Target, DNA-directed RNA polymerase sigma-70 factor from Streptomyces: MARQQSDWFEDAYQQTRHHVWRYLLRRLPRAEVEDALADVYVRAWNSRRSLRGEPLPWLYGIARHVVAATLAEAGKPQDPPWIRADASSAEEEATVRSEALRALRRLNPKEREAVLLIAWEGLTPRQAARAAGCTTAAITLRLHRARRRLEREDEHEHS

Starting antibody Fv, numbered sequentially along each chain: VH: EVQLVESGGGVVQPGGSLRLSCAASGFLFLFSVNSWIRQAPGKGLEWVSGIHNVPGEIYYRDSVKGRFTISRDNSRKTLYLQMNSLRAEDTAVYYCARYDLLNTDDKSNYYWGQGTTVTVSS VL: DIVMTQTPLSLPVTPGEPASISCRSNQDLYLTGGLSDREWYLQKPGQSPRLLIYKISNRDSGVPDRFSGSGAGTDFTLRISRVEAEDVGVYYCMQFNFEQITFGQGTKVDIK

A model of the two together, with the target as the first chain:
Amino acid sequence: MARQQSDWFEDAYQQTRHHVWRYLLRRLPRAEVEDALADVYVRAWNSRRSLRGEPLPWLYGIARHVVAATLAEAGKPQDPPWIRADASSAEEEATVRSEALRALRRLNPKEREAVLLIAWEGLTPRQAARAAGCTTAAITLRLHRARRRLEREDEHEHS
Amino acid sequence: EVQLVESGGGVVQPGGSLRLSCAASGFLFLFSVNSWIRQAPGKGLEWVSGIHNVPGEIYYRDSVKGRFTISRDNSRKTLYLQMNSLRAEDTAVYYCARYDLLNTDDKSNYYWGQGTTVTVSS
Amino acid sequence: DIVMTQTPLSLPVTPGEPASISCRSNQDLYLTGGLSDREWYLQKPGQSPRLLIYKISNRDSGVPDRFSGSGAGTDFTLRISRVEAEDVGVYYCMQFNFEQITFGQGTKVDIK
Repeated sequence: MARQQSDWFEDAYQQTRHHVWRYLLRRLPRAEVEDALADVYVRAWNSRRSLRGEPLPWLYGIARHVVAATLAEAGKPQDPPWIRADASSAEEEATVRSEALRALRRLNPKEREAVLLIAWEGLTPRQAARAAGCTTAAITLRLHRARRRLEREDEHEHS
Repeated sequence: EVQLVESGGGVVQPGGSLRLSCAASGFLFLFSVNSWIRQAPGKGLEWVSGIHNVPGEIYYRDSVKGRFTISRDNSRKTLYLQMNSLRAEDTAVYYCARYDLLNTDDKSNYYWGQGTTVTVSS
Repeated sequence: DIVMTQTPLSLPVTPGEPASISCRSNQDLYLTGGLSDREWYLQKPGQSPRLLIYKISNRDSGVPDRFSGSGAGTDFTLRISRVEAEDVGVYYCMQFNFEQITFGQGTKVDIK
């Protein structure tokens, strides 16, 4: 079967779907994730002619809006669910998760999202700026502030 | 400033076990990727295993799955590799390496230790 | 799985002349998650690997400016504008795709 150039969206979907799914799992209750994933790709299809540059940061930008809309419909915000890590050391993993949650809660929402986009989604600062709808300078500043806050709390808790 | 120090290497018979440690200082441990990379005598570099400290995702090369276990102690800022059912092909220098996910400076994101030698022979 | 293929595997050089090493991935790294940390390492005889280039084109601290990196898509290149005798060793390309690290096979650079 011959592939056509217009199939780039299908290729992008196949290469990105699990990344977008994990992005949503980290930010939404599990029950909402499958509907949100479908919504992201419906919106992406409808806006596909607007794509400039890399698909994944663009898709995360769409996903950010879907998350906001989904949480607004659900009412009260809840802590994001976590995908459980490999159970090689359950006690250590539970302790790490608690420290990670405390660290992230001490950040303001923009700093937290910058850290998540860099540390969990694996984006560069430029890509994270695209995903967050801000400038690269803003992302860099948020990361610097977040790092300083996390370093002070780490020293204080272990002194 | 940032230093990584590996320990726990040695000589062991096939089927034996060793536990490698990598102590770290001078950086934020929670937002990093921590890896074990090895080099067999006369061979190239080979990634073995990695752990993302947040959210704690763990990855292994296929040839070590079920035999090796990566873990960490955040309070001691130490990375571990428990190696069981060792084979001759596991003989190598084992390096720990740490990737600083939050580095926004014009510095390297990656730091390597000096390595610790594991020899599996009968 | 991502495979990194280096060419050449052996590179005899004459001091003072330019040298170039290529690394190719079997997948387009732009589409697999946005991670683009692609690095070059030098391992001199009897030593641990040393980082030369990170994030495609950034020299690590203390690396001479005769080393440069470039790349787009699946292809990455390390260039040495003027080879010196101290540049002998094995050069490795590396990628990190958020899940695994992959190294090329290595390129042995020797004086002719």

The site is mostly helical. Heavy-chain loops cover a nonpolar target surface that includes V115, A119, W120 and L150, with salt bridges to target R22, R26, R147 and D154. Light-chain loops reach target Q15, W120 and G122. All structures and binding outcomes here are computed predictions, not measurements. Each variant is compared with its parent, the best design so far.

Variant 1 changes T to V at heavy-chain position 104 and L to G at light-chain position 31, and is predicted to be tolerated. Valine, similar in shape to threonine, keeps target L143 and adds H144. Glycine gives up target Q15 and P55 but forms a backbone hydrogen bond to H19. Gains may offset losses, and the parent stays.

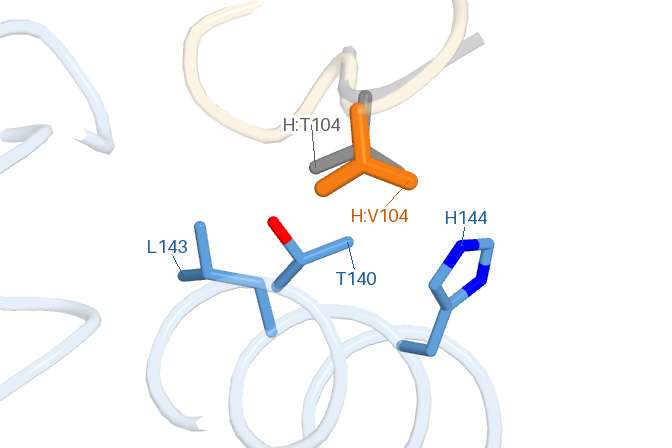
T to V at heavy-chain position 104 beside target T140, L143 and H144, with the old side chain gray, the new orange and the target blue. In every panel, a dashed line is a polar contact in that particular model; a bond that most other predictions lack is treated as absent in the text.

Variant 2 changes E to R at heavy-chain position 57 and L to V at light-chain position 31. Predicted binding is about the same, and neither change is kept. Reversing the charge removes salt bridges to target R22 and R26, while the shorter valine loses Q15 and P55. These contacts appear dispensable or readily compensated.

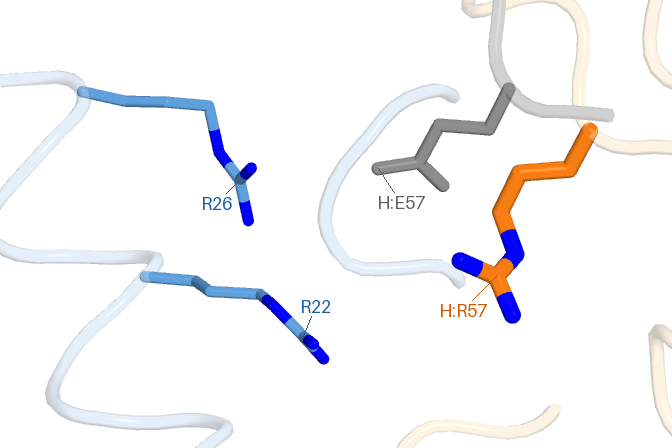
E to R at heavy-chain position 57, with target R22 and R26.

In variant 3, G to A at heavy-chain position 56 and Y to F at light-chain position 30 leave predicted binding essentially unchanged. Alanine loses a marginal contact with target E93, phenylalanine lies more fully against target E54, and the salt bridge to target R26 disappears. The parent is retained.

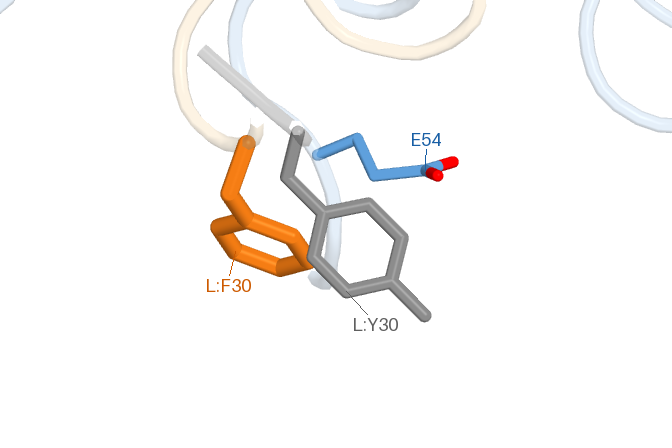
Y to F at light-chain position 30, with target E54.

Variant 4, with Y to D at heavy-chain position 59 and L to Y at heavy-chain position 102, is predicted to bind more weakly. Aspartate loses a glancing contact with target R22. The new tyrosine trades leucine's packing against target V115 for a backbone hydrogen bond to R147. The antibody shifts and loses contacts with target A100, L104 and L143, perhaps because the ring fits poorly.

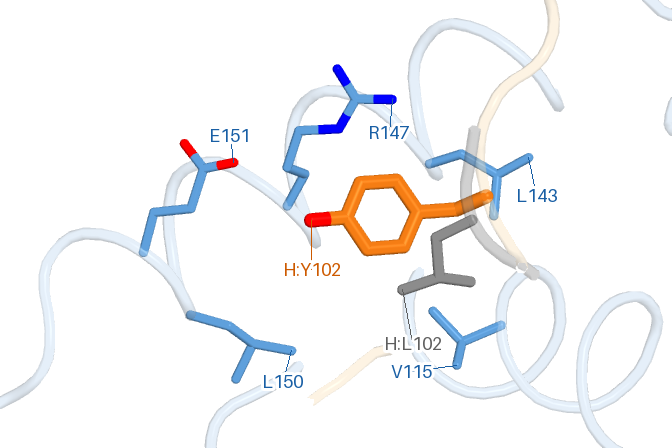
L to Y at heavy-chain position 102, with target V115, L143 and R147.

Variant 5 changes P to L at heavy-chain position 55 and I to T at heavy-chain position 58. It is predicted to bind more tightly and becomes the parent. Leucine, like proline, rests on target W120, while threonine loses a faint contact with E93. Heavy-chain F31 exchanges target L104 for A103 and W120. Better packing around the tryptophan may outweigh lost contacts with target A100 and R26.

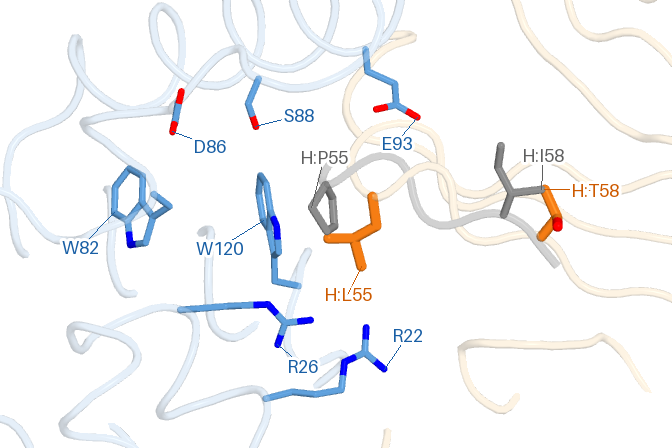
P to L at heavy-chain position 55 and I to T at 58, with target R22, R26, E93 and W120.

Variant 6 pairs T to S at heavy-chain position 104 with F to L at light-chain position 98, and predicted binding is weaker. The smaller residues still touch target L143 and G122, respectively, and the light chain gains hydrogen bonds to the target backbone. The contacts do not explain the decline.

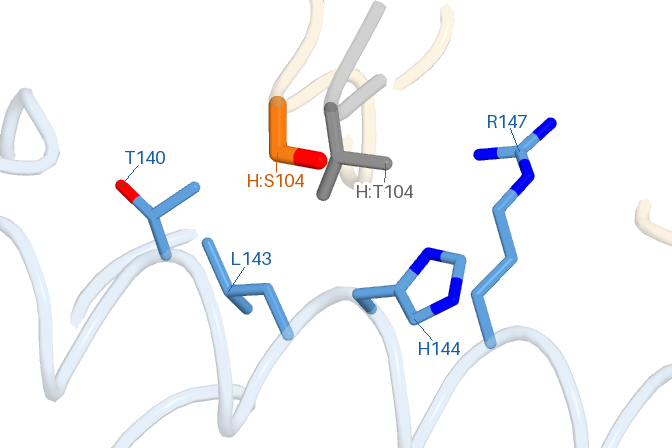
T to S at heavy-chain position 104, with target L143 and H144.

In variant 7, T to D at heavy-chain position 104 and F to T at light-chain position 98 are predicted to destabilize the complex. Aspartate leaves target L143 and only grazes H144 and R147, forming no salt bridge. The new threonine scarcely reaches target G122, and heavy-chain F31 loses target W120. Reduced nonpolar packing is a plausible cause.

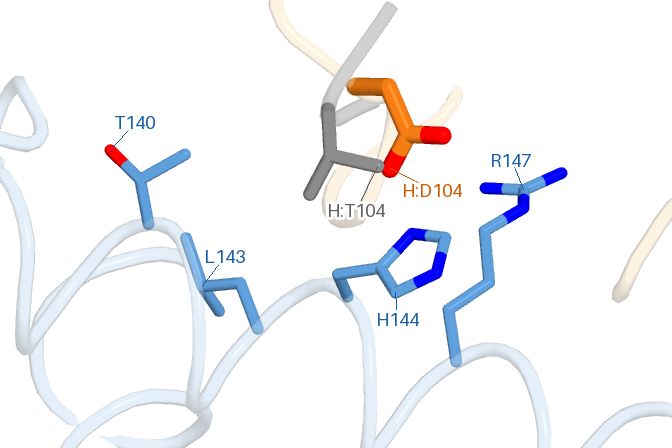
T to D at heavy-chain position 104, with target L143, H144 and R147.

Variant 8 changes F to Y at heavy-chain position 27 and L to F at heavy-chain position 55, a pair predicted to be damaging. Tyrosine loses the old ring's contacts with target R147, E151 and D154. The new phenylalanine still meets target W120, but heavy-chain F31 no longer does. Either change could be responsible.

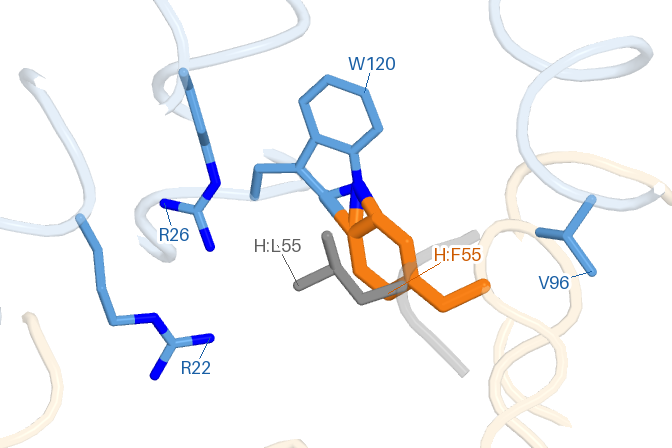
L to F at heavy-chain position 55, with target V96 and W120.

Variant 9 combines L to H at heavy-chain position 30 with T to S at heavy-chain position 104. Predicted binding is far weaker. Leucine lies against target E99 and A100, whereas histidine merely brushes E99 and D154. Serine keeps target L143, but heavy-chain F31 loses target A103. The same serine accompanies a smaller decline in variant 6, so the histidine probably contributes.

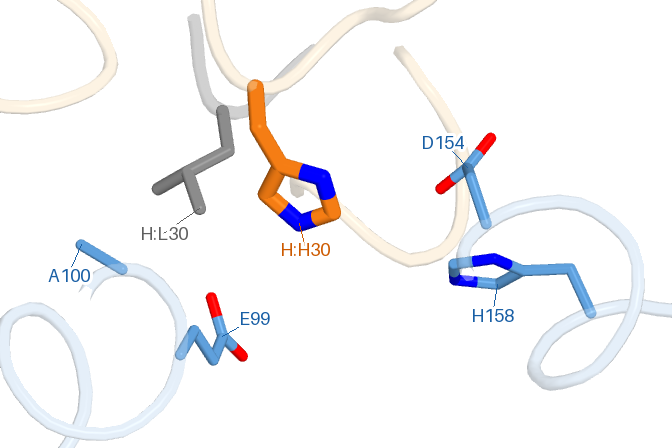
L to H at heavy-chain position 30, with target E99, A100 and D154.

Variant 10, with V to P at heavy-chain position 54 and L to M at heavy-chain position 55, is predicted to stabilize the complex. Both changes carry forward into the new parent. Each position still touches target W120, while heavy-chain F31 adds target A100 and L104. Rigid proline and flexible methionine may together let that ring settle more fully into the nonpolar surface.

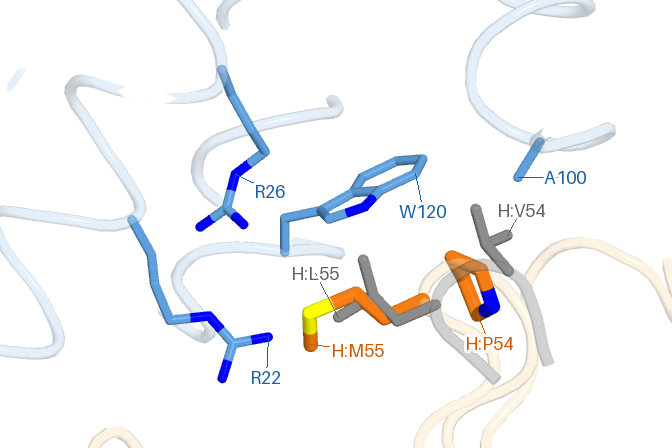
V to P at heavy-chain position 54 and L to M at 55, with target A100 and W120.

Variant 11 changes L to D at light-chain position 31 and G to L at light-chain position 33, and is predicted to bind more weakly. Aspartate leaves target Q15 and grazes E54, a like charge. The new leucine takes over Q15, whereas glycine skims target E121 and G122. Light-chain F98 loses target A119 and W120, which may matter more, since other replacements at position 31 appear in tolerated variants.

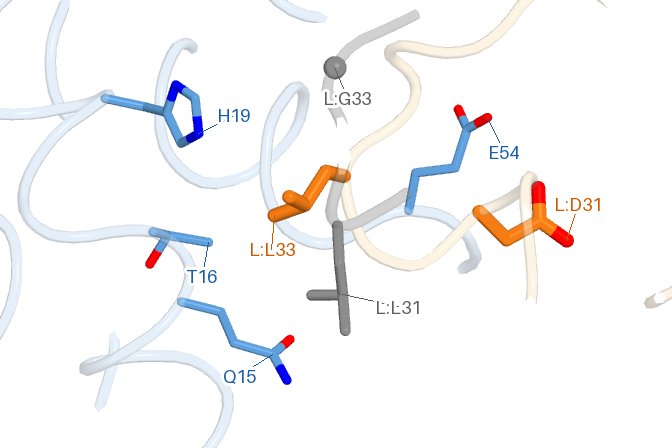
L to D at light-chain position 31 and G to L at 33, with target Q15, H19 and E54 and the old binder overlaid on the new pose.

In variant 12, P to L at heavy-chain position 54 and F to Y at light-chain position 98 are predicted to be severely damaging. Leucine keeps target W120, but tyrosine retains only G122, losing A119 and W120. Heavy-chain F31 also loses target A100 and W120. The added bulk or the hydroxyl may disturb packing around the tryptophan.

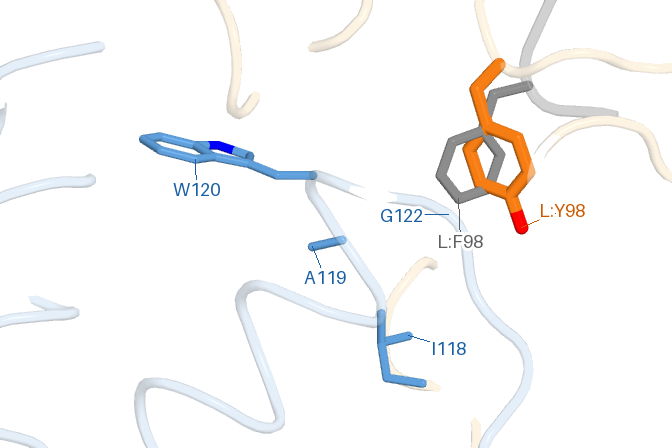
F to Y at light-chain position 98, with target A119, W120 and G122.

Variant 13 changes H to N at heavy-chain position 52 and T to V at heavy-chain position 104, and predicted binding is weaker. Histidine hydrogen-bonds to the backbone of target A119, which the shorter asparagine hardly reaches. Valine keeps target L143 but loses H144. Since that valine appears tolerated in variant 1, the missing hydrogen bond is the likelier cause.

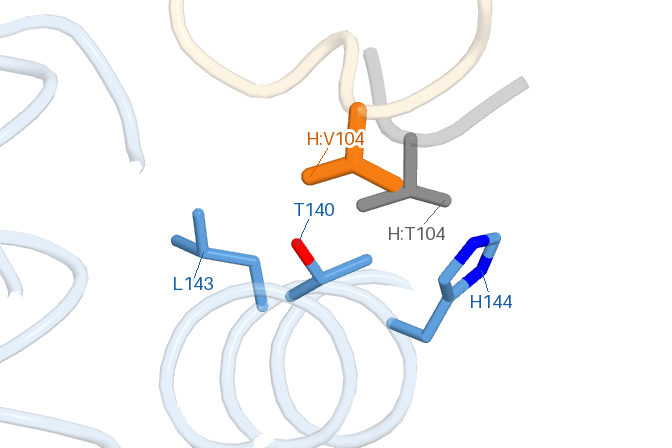
T to V at heavy-chain position 104, with target T140, L143 and H144.

Variant 14, with L to A at heavy-chain position 30 and L to S at heavy-chain position 102, is predicted to destabilize the complex greatly. Alanine loses target E99 and scarcely meets A100. Serine keeps the backbone hydrogen bond to target R147 and lies against that residue, but loses V115. The antibody shifts and heavy-chain F31 leaves target A100 and W120, suggesting that one or both leucines help seat it.

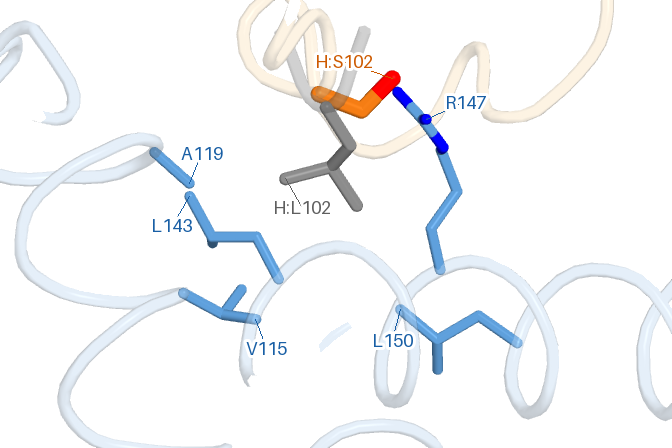
L to S at heavy-chain position 102, with target V115 and R147.

The best design is variant 10, which carries heavy-chain P54, M55 and T58. It is predicted to bind far more tightly than the start, with a confidently modelled interface.

Final sequence: VH: EVQLVESGGGVVQPGGSLRLSCAASGFLFLFSVNSWIRQAPGKGLEWVSGIHNPMGETYYRDSVKGRFTISRDNSRKTLYLQMNSLRAEDTAVYYCARYDLLNTDDKSNYYWGQGTTVTVSS VL: DIVMTQTPLSLPVTPGEPASISCRSNQDLYLTGGLSDREWYLQKPGQSPRLLIYKISNRDSGVPDRFSGSGAGTDFTLRISRVEAEDVGVYYCMQFNFEQITFGQGTKVDIK

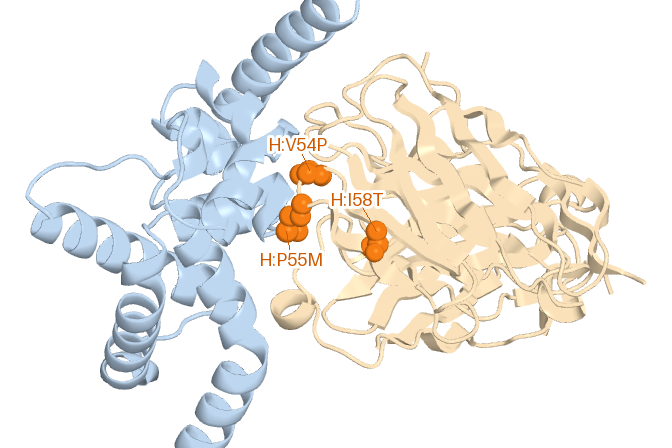
The final complex, with the target pale blue, the binder pale orange and side chains that differ from the start as orange spheres.

The predictions favor close nonpolar packing around target W120, supplied by phenylalanines at heavy-chain position 31 and light-chain position 98, with proline and methionine at heavy-chain positions 54 and 55. Elsewhere on the heavy chain, they favor leucines at 30 and 102, a histidine at 52 that reaches the target backbone, and a small branched residue at 104. Heavy-chain K77 and D100 keep salt bridges to target D154 and R147, while heavy-chain position 57 seems more permissive.

Because the changes come in pairs, individual preferences remain inferences. The predictions argue against small or polar replacements for the two leucines, and against exchanging light-chain F98 even for tyrosine. They also caution against changes that draw either phenylalanine away from target W120.